User: The target is a FeoA domain protein from Eubacterium: MKKLPLSCVPIGAVGFVDCVADISSKKRLVEMGFTKKARVIPLHISPGGDPVAYFVKGVVIAVRHEDAENILVTIGEE
The starting minibinder is: MSIMEEALEKFSRYLDLYDDGKISLSEFKSLQYDLARELKRKGLSIKKFIDLALEIIGKKGPSAVIFVPSPEANAYLDQ

Here is the predicted structure of the unmutated complex.
């Protein structure tokens, strides 16, 4: 089982949230659906390379790299 | 003003309302669903809307920019 920052997950790959680091945006990110075991898929990188659009819990959410690097996910199976 | 430009203007206003705490996350999601449904009904590219919306988010100052669901995920996955 491989754990990595959400910012390192390739476009189209399926990740599963492990945790969100204790950063100032943690509460908002958790409210958006970045909770343990949530399935997340990177969909688009903006033309400037930041932010990236993610599919999570049936919605598309833009997350900046500085927040995404603090969301730890697993790729593949549990 | 084009339909796409109108949608992006609405998106930008909804984002400001959400960031200011004037609407809930749930209300923001609902407004975005309405936008996405309108674009889909009129045959406009949802992917293009996301790309342009990401540019709007990228130009705003806050480090945690969070945006609302749209049925693009469904339409996108329907491709």
């Amino acid at each position: 089982m491989k754990k990595l920052p959400l910012s390192c997950v390739p476009i189209g790959a399926v990740g599963f949230v492990d945790c969100v680091a204790d950063i100032s945006s943690k509460k908002r990110l958790v409210e958006m659906g970045f909770t343990k075991k949530a399935r997340v898929i990177p969909l688009h990188i903006s033309p400037g390379g930041d932010p990236v659009a993610y599919f999570v819990k049936g919605v598309v959410i833009a997350v900046r790299h500085e927040d995404a690097e603090n969301i730890l996910v697993t790729i593949g199976e549990e | 003003m084009s339909i796409m430009e109108e949608a992006l203007e609405k998106f930008s206003r909804y984002l400001d309302l959400y960031d200011d705490g004037k609407i809930s996350l749930s209300e923001f999601k609902s407004l975005q669903y309405d936008l996405a449904r309108e674009l889909k009904r009129k045959g406009l590219s949802i992917k293009k809307f996301i790309d342009l919306a990401l540019e709007i988010i990228g130009k705003k100052g806050p480090s945690a920019v969070i945006f609302v669901p749209s049925p693009e995920a469904n339409a996108y996955l329907d491709q």
All structures and changes in binding here are computed predictions, not laboratory measurements.

What does A64I+F67L+V68P do?

Model: This variant is predicted to bind better and becomes the best design so far. Binder A64 only grazes the target, whereas I64 rests against target R28, L29 and M32, and binder L67 gains a backbone hydrogen bond to target V60. Position 68 stays peripheral. The added nonpolar contact may help, but the pose also shifts, and no mutation is isolated.

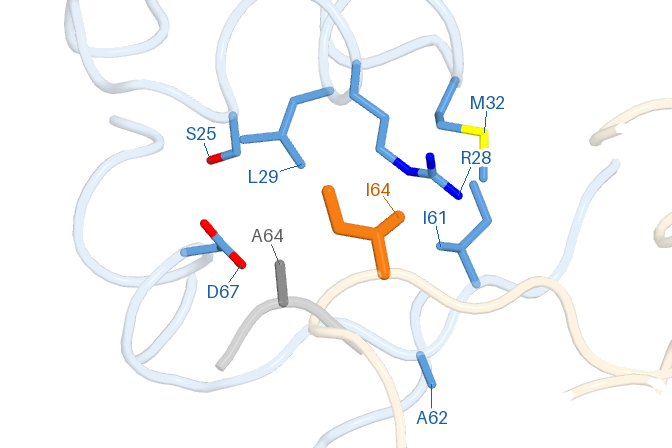
A64I near target R28, L29 and M32, with the old binder laid onto the new pose, the old side chain gray, the new one orange and target residues blue. Dashes in these pictures mark polar contacts in a single prediction; the text goes by what most predictions agree on, which may be fewer bonds.

User: What about E38D+D51V?

Model: Predicted binding is far better, and both mutations carry forward. Binder V51 packs against target P47, which the aspartate hardly reaches, and binder L54 gains target I45. Valine plausibly suits the nonpolar proline ring better than a charge does. Position 38 makes no lasting contact either way, though its contribution cannot be excluded.

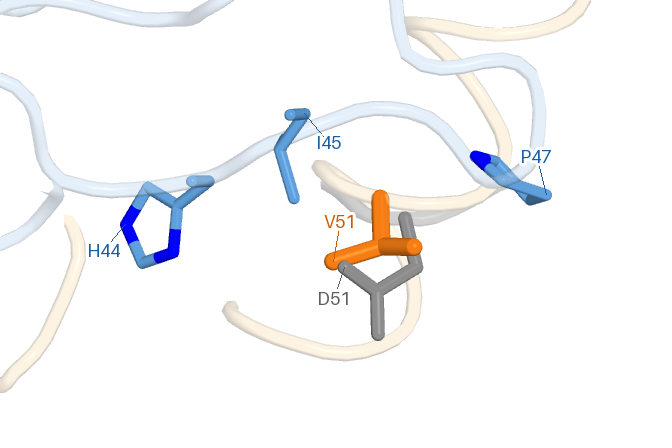
D51V beside target H44, I45 and P47.

User: And G61Q+L77Y?

Model: It is predicted to bind worse and is dropped. Binder Y77 keeps leucine's contacts with target F55 and G58 and adds a hydrogen bond to the latter's backbone. However, binder Q61 has no stable contact, and nearby backbone hydrogen bonds to target R64 disappear, perhaps outweighing that gain.

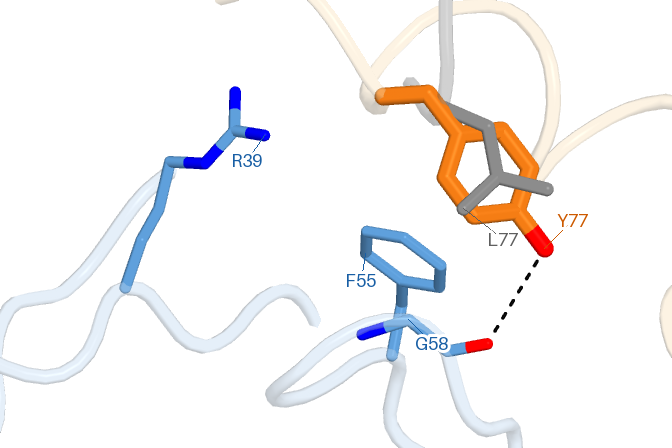
L77Y with target R39, F55 and G58.

User: How does V65I+P69K fare?

Model: The prediction is far worse binding. Binder V65 pairs its backbone with target A62, while I65 touches that residue without the hydrogen bond. Binder K69, like the proline, only skims the target. Lost strand pairing may contribute, along with disturbed helix contacts at target H44 and P47.

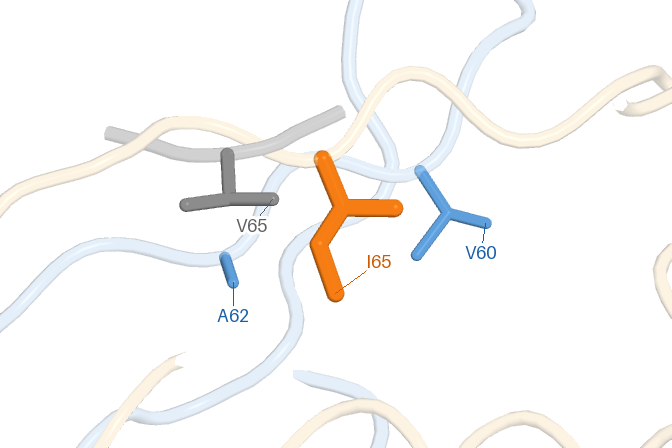
V65I next to target V60 and A62.

User: What happens with G61W+P69L?

Model: This variant is predicted to bind far worse, and it has no reliable pose. Both original binder residues make little contact, so glycine's flexibility or proline's rigidity may instead matter for loop shape.

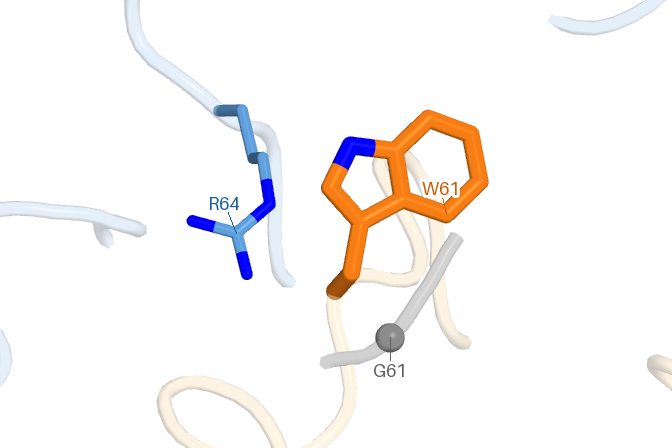
G61W near target R64.

User: What does I66F do?

Model: Predicted binding is about the same, so it is not kept. Binder I66 contacts target V59, and the larger ring also reaches target I61, without evident benefit.

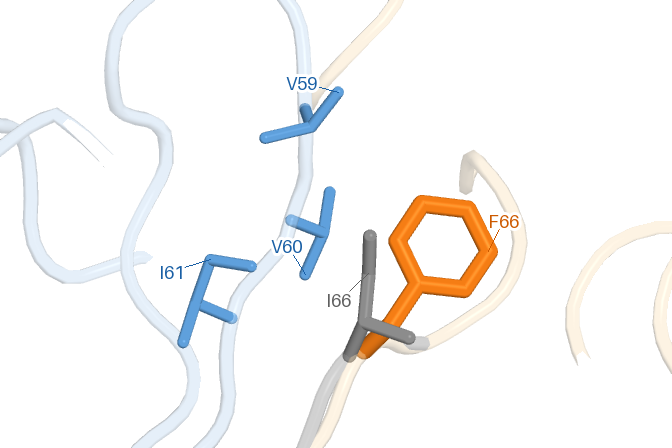
I66F with target V59, V60 and I61.

User: And P62A?

Model: It is predicted to bind far better, giving a new best design so far. Proline and alanine alike only brush target R64, but their neighbors change. Binder I64 gains a backbone hydrogen bond with target A62, while binder S63 gains one to target R28 and rearranges its bonding to R64. Removing proline's constraint may let the adjoining strand align better.

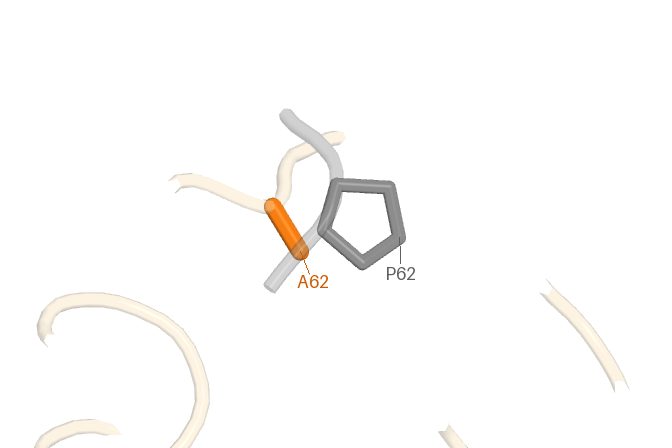
P62A, with no target residue close enough to be drawn.

User: What about G61Y+S63E?

Model: Binding is predicted to be far worse. Binder S63 hydrogen bonds with target R28, R64 and D67. Glutamate trades this network for a salt bridge to R28 and packing against target L29 and M32, and sits near the negative D67. Repulsion and lost bonds are plausible costs, although binder Y61, still scarcely in contact, could also distort the loop.

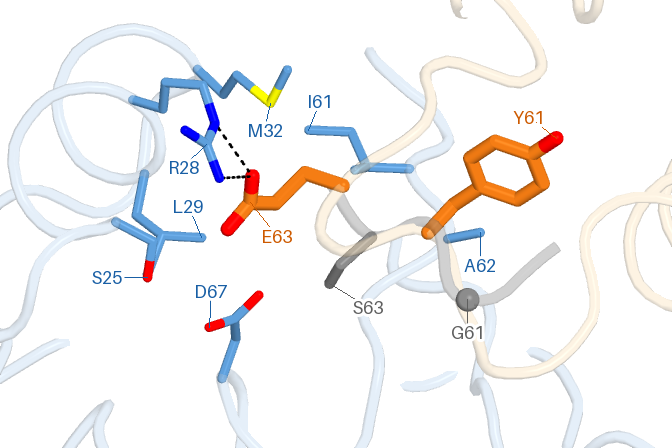
S63E and G61Y with target R28, L29, M32 and D67.

User: How does L54R+Y76F do?

Model: It is predicted to bind far worse, with no dependable placement. Binder L54 nestles among target H44, I45, S46, P51, A53 and A62, where a long, charged arginine probably fits poorly. Binder Y76, lying against target R39, I41, L43 and F55, loses its hydroxyl too, so the effects cannot be separated.

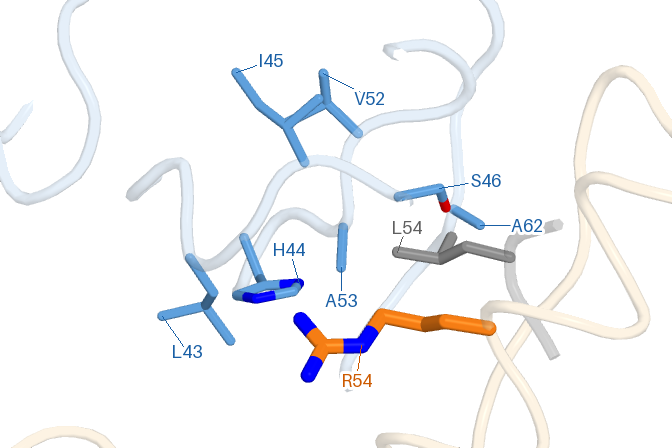
L54R among target H44, I45, S46, A53 and A62.

User: And S63R+L77H?

Model: The pair is predicted to bind worse. Binder R63 forms salt bridges with target E66 and D67, but binder I64 loses its contact with target M32 and its backbone bond to target A62. Binder H77 also largely gives up leucine's packing against target F55 and G58. Matching charges apparently fail to offset these losses.

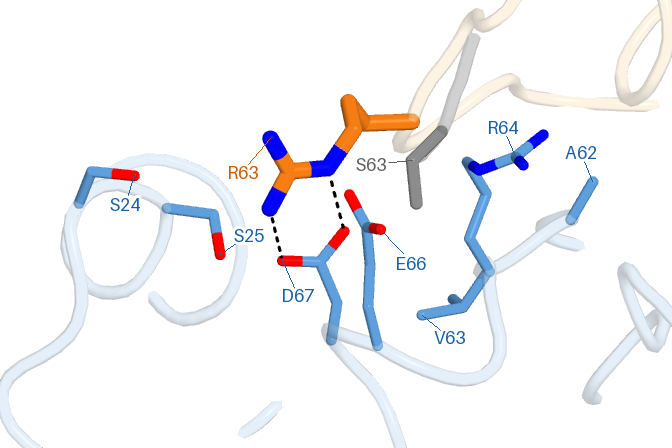
S63R near target R64, E66 and D67.

User: What does E55D change?

Model: Predicted binding is essentially unchanged, and binder E55 stays. Both acidic side chains lie against target P47, so the shorter one seems sufficient.

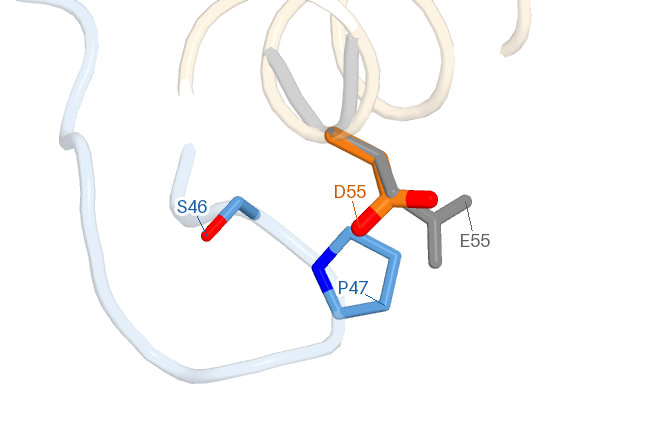
E55D beside target S46 and P47.

User: What about L25F+I66F?

Model: This variant is predicted to bind better and is now the best design so far. Binder F25 retains leucine's contact with target M32, while binder position 66 moves from M32 to target V59 and I61. Aromatic rings plausibly cover this nonpolar patch more fully. I66F alone makes little difference in an earlier design, which suggests that L25F or the combination matters.

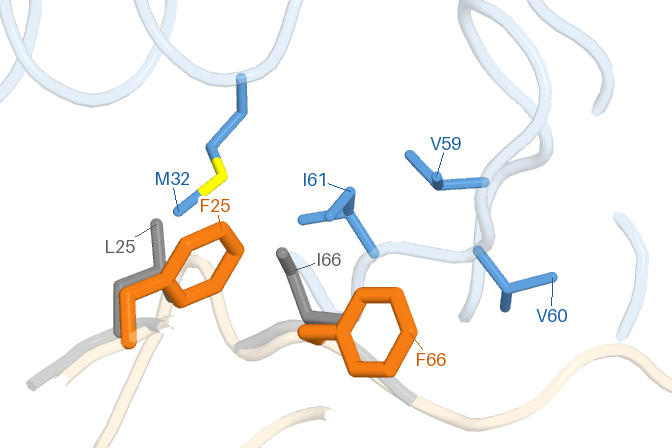
I66F and L25F with target M32, V59 and I61.

User: How does F25L+G61S+L67R fare?

Model: Far worse binding is predicted, and no trustworthy pose emerges. Binder L67 lies against target V60 and A62, a nonpolar surface likely to disfavor arginine. Removing the ring beside target M32 or the binder's loop glycine could also contribute.

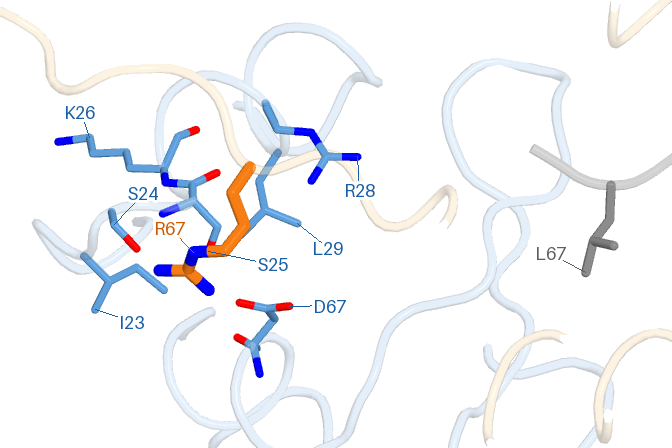
L67R with the variant laid onto the earlier design's pose, showing target S25, R28, L29 and D67.

User: And V51S+S63Y?

Model: It is predicted to bind far worse, and its placement is uncertain. Serine offers target P47 less nonpolar surface than valine, and tyrosine may be too bulky for binder S63's hydrogen bond network. Either could be responsible.

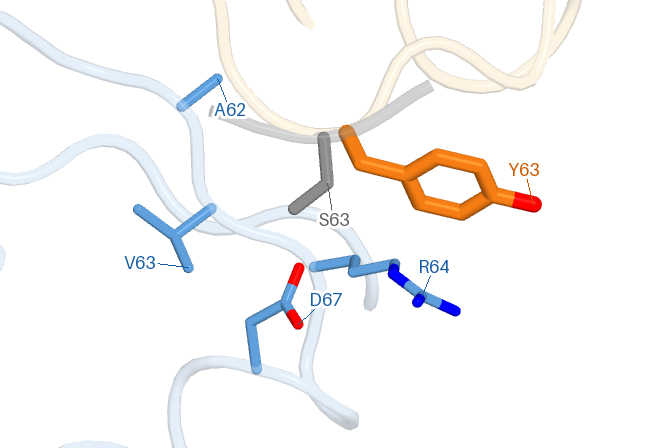
S63Y near target A62, V63, R64 and D67.

User: What happens with E55D+L67F?

Model: Predicted binding is far worse. Binder F67 keeps the backbone bond to target V60 but loses leucine's packing against target A62. Binder V51 and D55 loosen from target P47, and binder K47 and I50 leave target H44. Since E55D alone is neutral in an earlier design, the bulkier ring is the likelier cause.

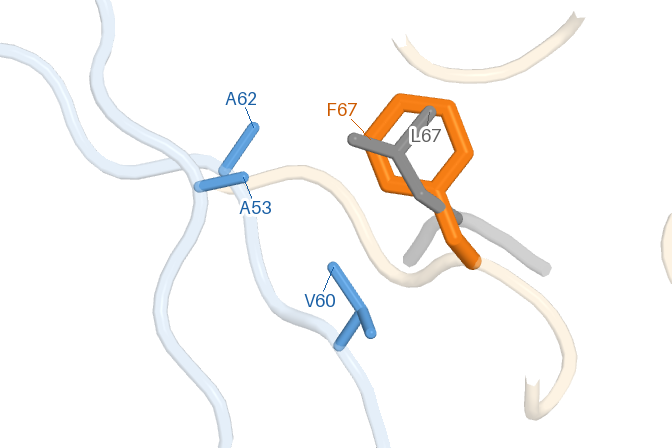
L67F with target A53, V60 and A62.

User: What about E55Q+L67Y+A73G?

Model: This variant is predicted to bind far worse. The pose shifts, and binder Y67 meets target V59 instead of V60 and A62, losing its backbone bond. Binder G73 loses alanine's contact with target F55, and binder Q55 hardly reaches target P47. New contacts at target R28 apparently do not compensate.

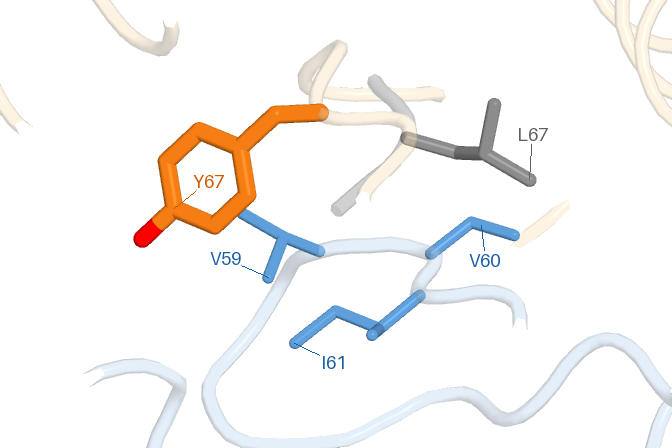
L67Y near target V59, V60 and I61, with the old binder laid onto the new pose.

User: Which design is best overall?

Model: The one carrying L25F+E38D+D51V+P62A+A64I+I66F+F67L+V68P, which is predicted to bind far better than the start and has a confidently modelled interface.

Its sequence is: MSIMEEALEKFSRYLDLYDDGKISFSEFKSLQYDLARDLKRKGLSIKKFIVLALEIIGKKGASIVFLPPSPEANAYLDQ

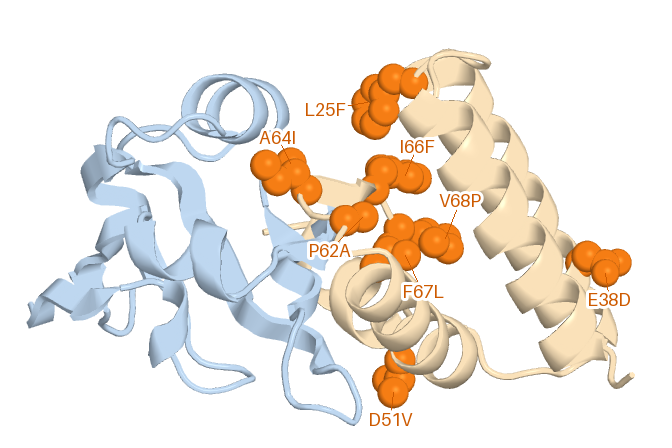
The whole final complex, with the target pale blue, the binder pale orange and side chains that differ from the start as orange spheres.

User: What does this target want from a binder?

Model: The predictions favor backbone pairing, with binder residues 64, 65 and 67 hydrogen bonded to the target strand at A62 and V60. Nonpolar side chains surround this pairing: binder I64 and F25 against target M32, binder F66 against target V59 and I61, and binder L67 against target V60 and A62. The binder's preceding loop does best with glycine at 61, alanine rather than proline at 62, and a small hydrogen-bonding serine at 63.

On the binder's helices, the predictions favor aliphatic residues at 51 and 54, covering the target from H44 to P47, and the tyrosine and leucine at 76 and 77 against target F55.

They disfavor variants with arginine at binder 54 or 67, aromatic rings at 67, bulky or charged residues at 63, or replacements for G61 or P69, though all of these come paired with other mutations. An added salt bridge or hydrogen bond does not appear to make up for disturbed strand pairing and packing.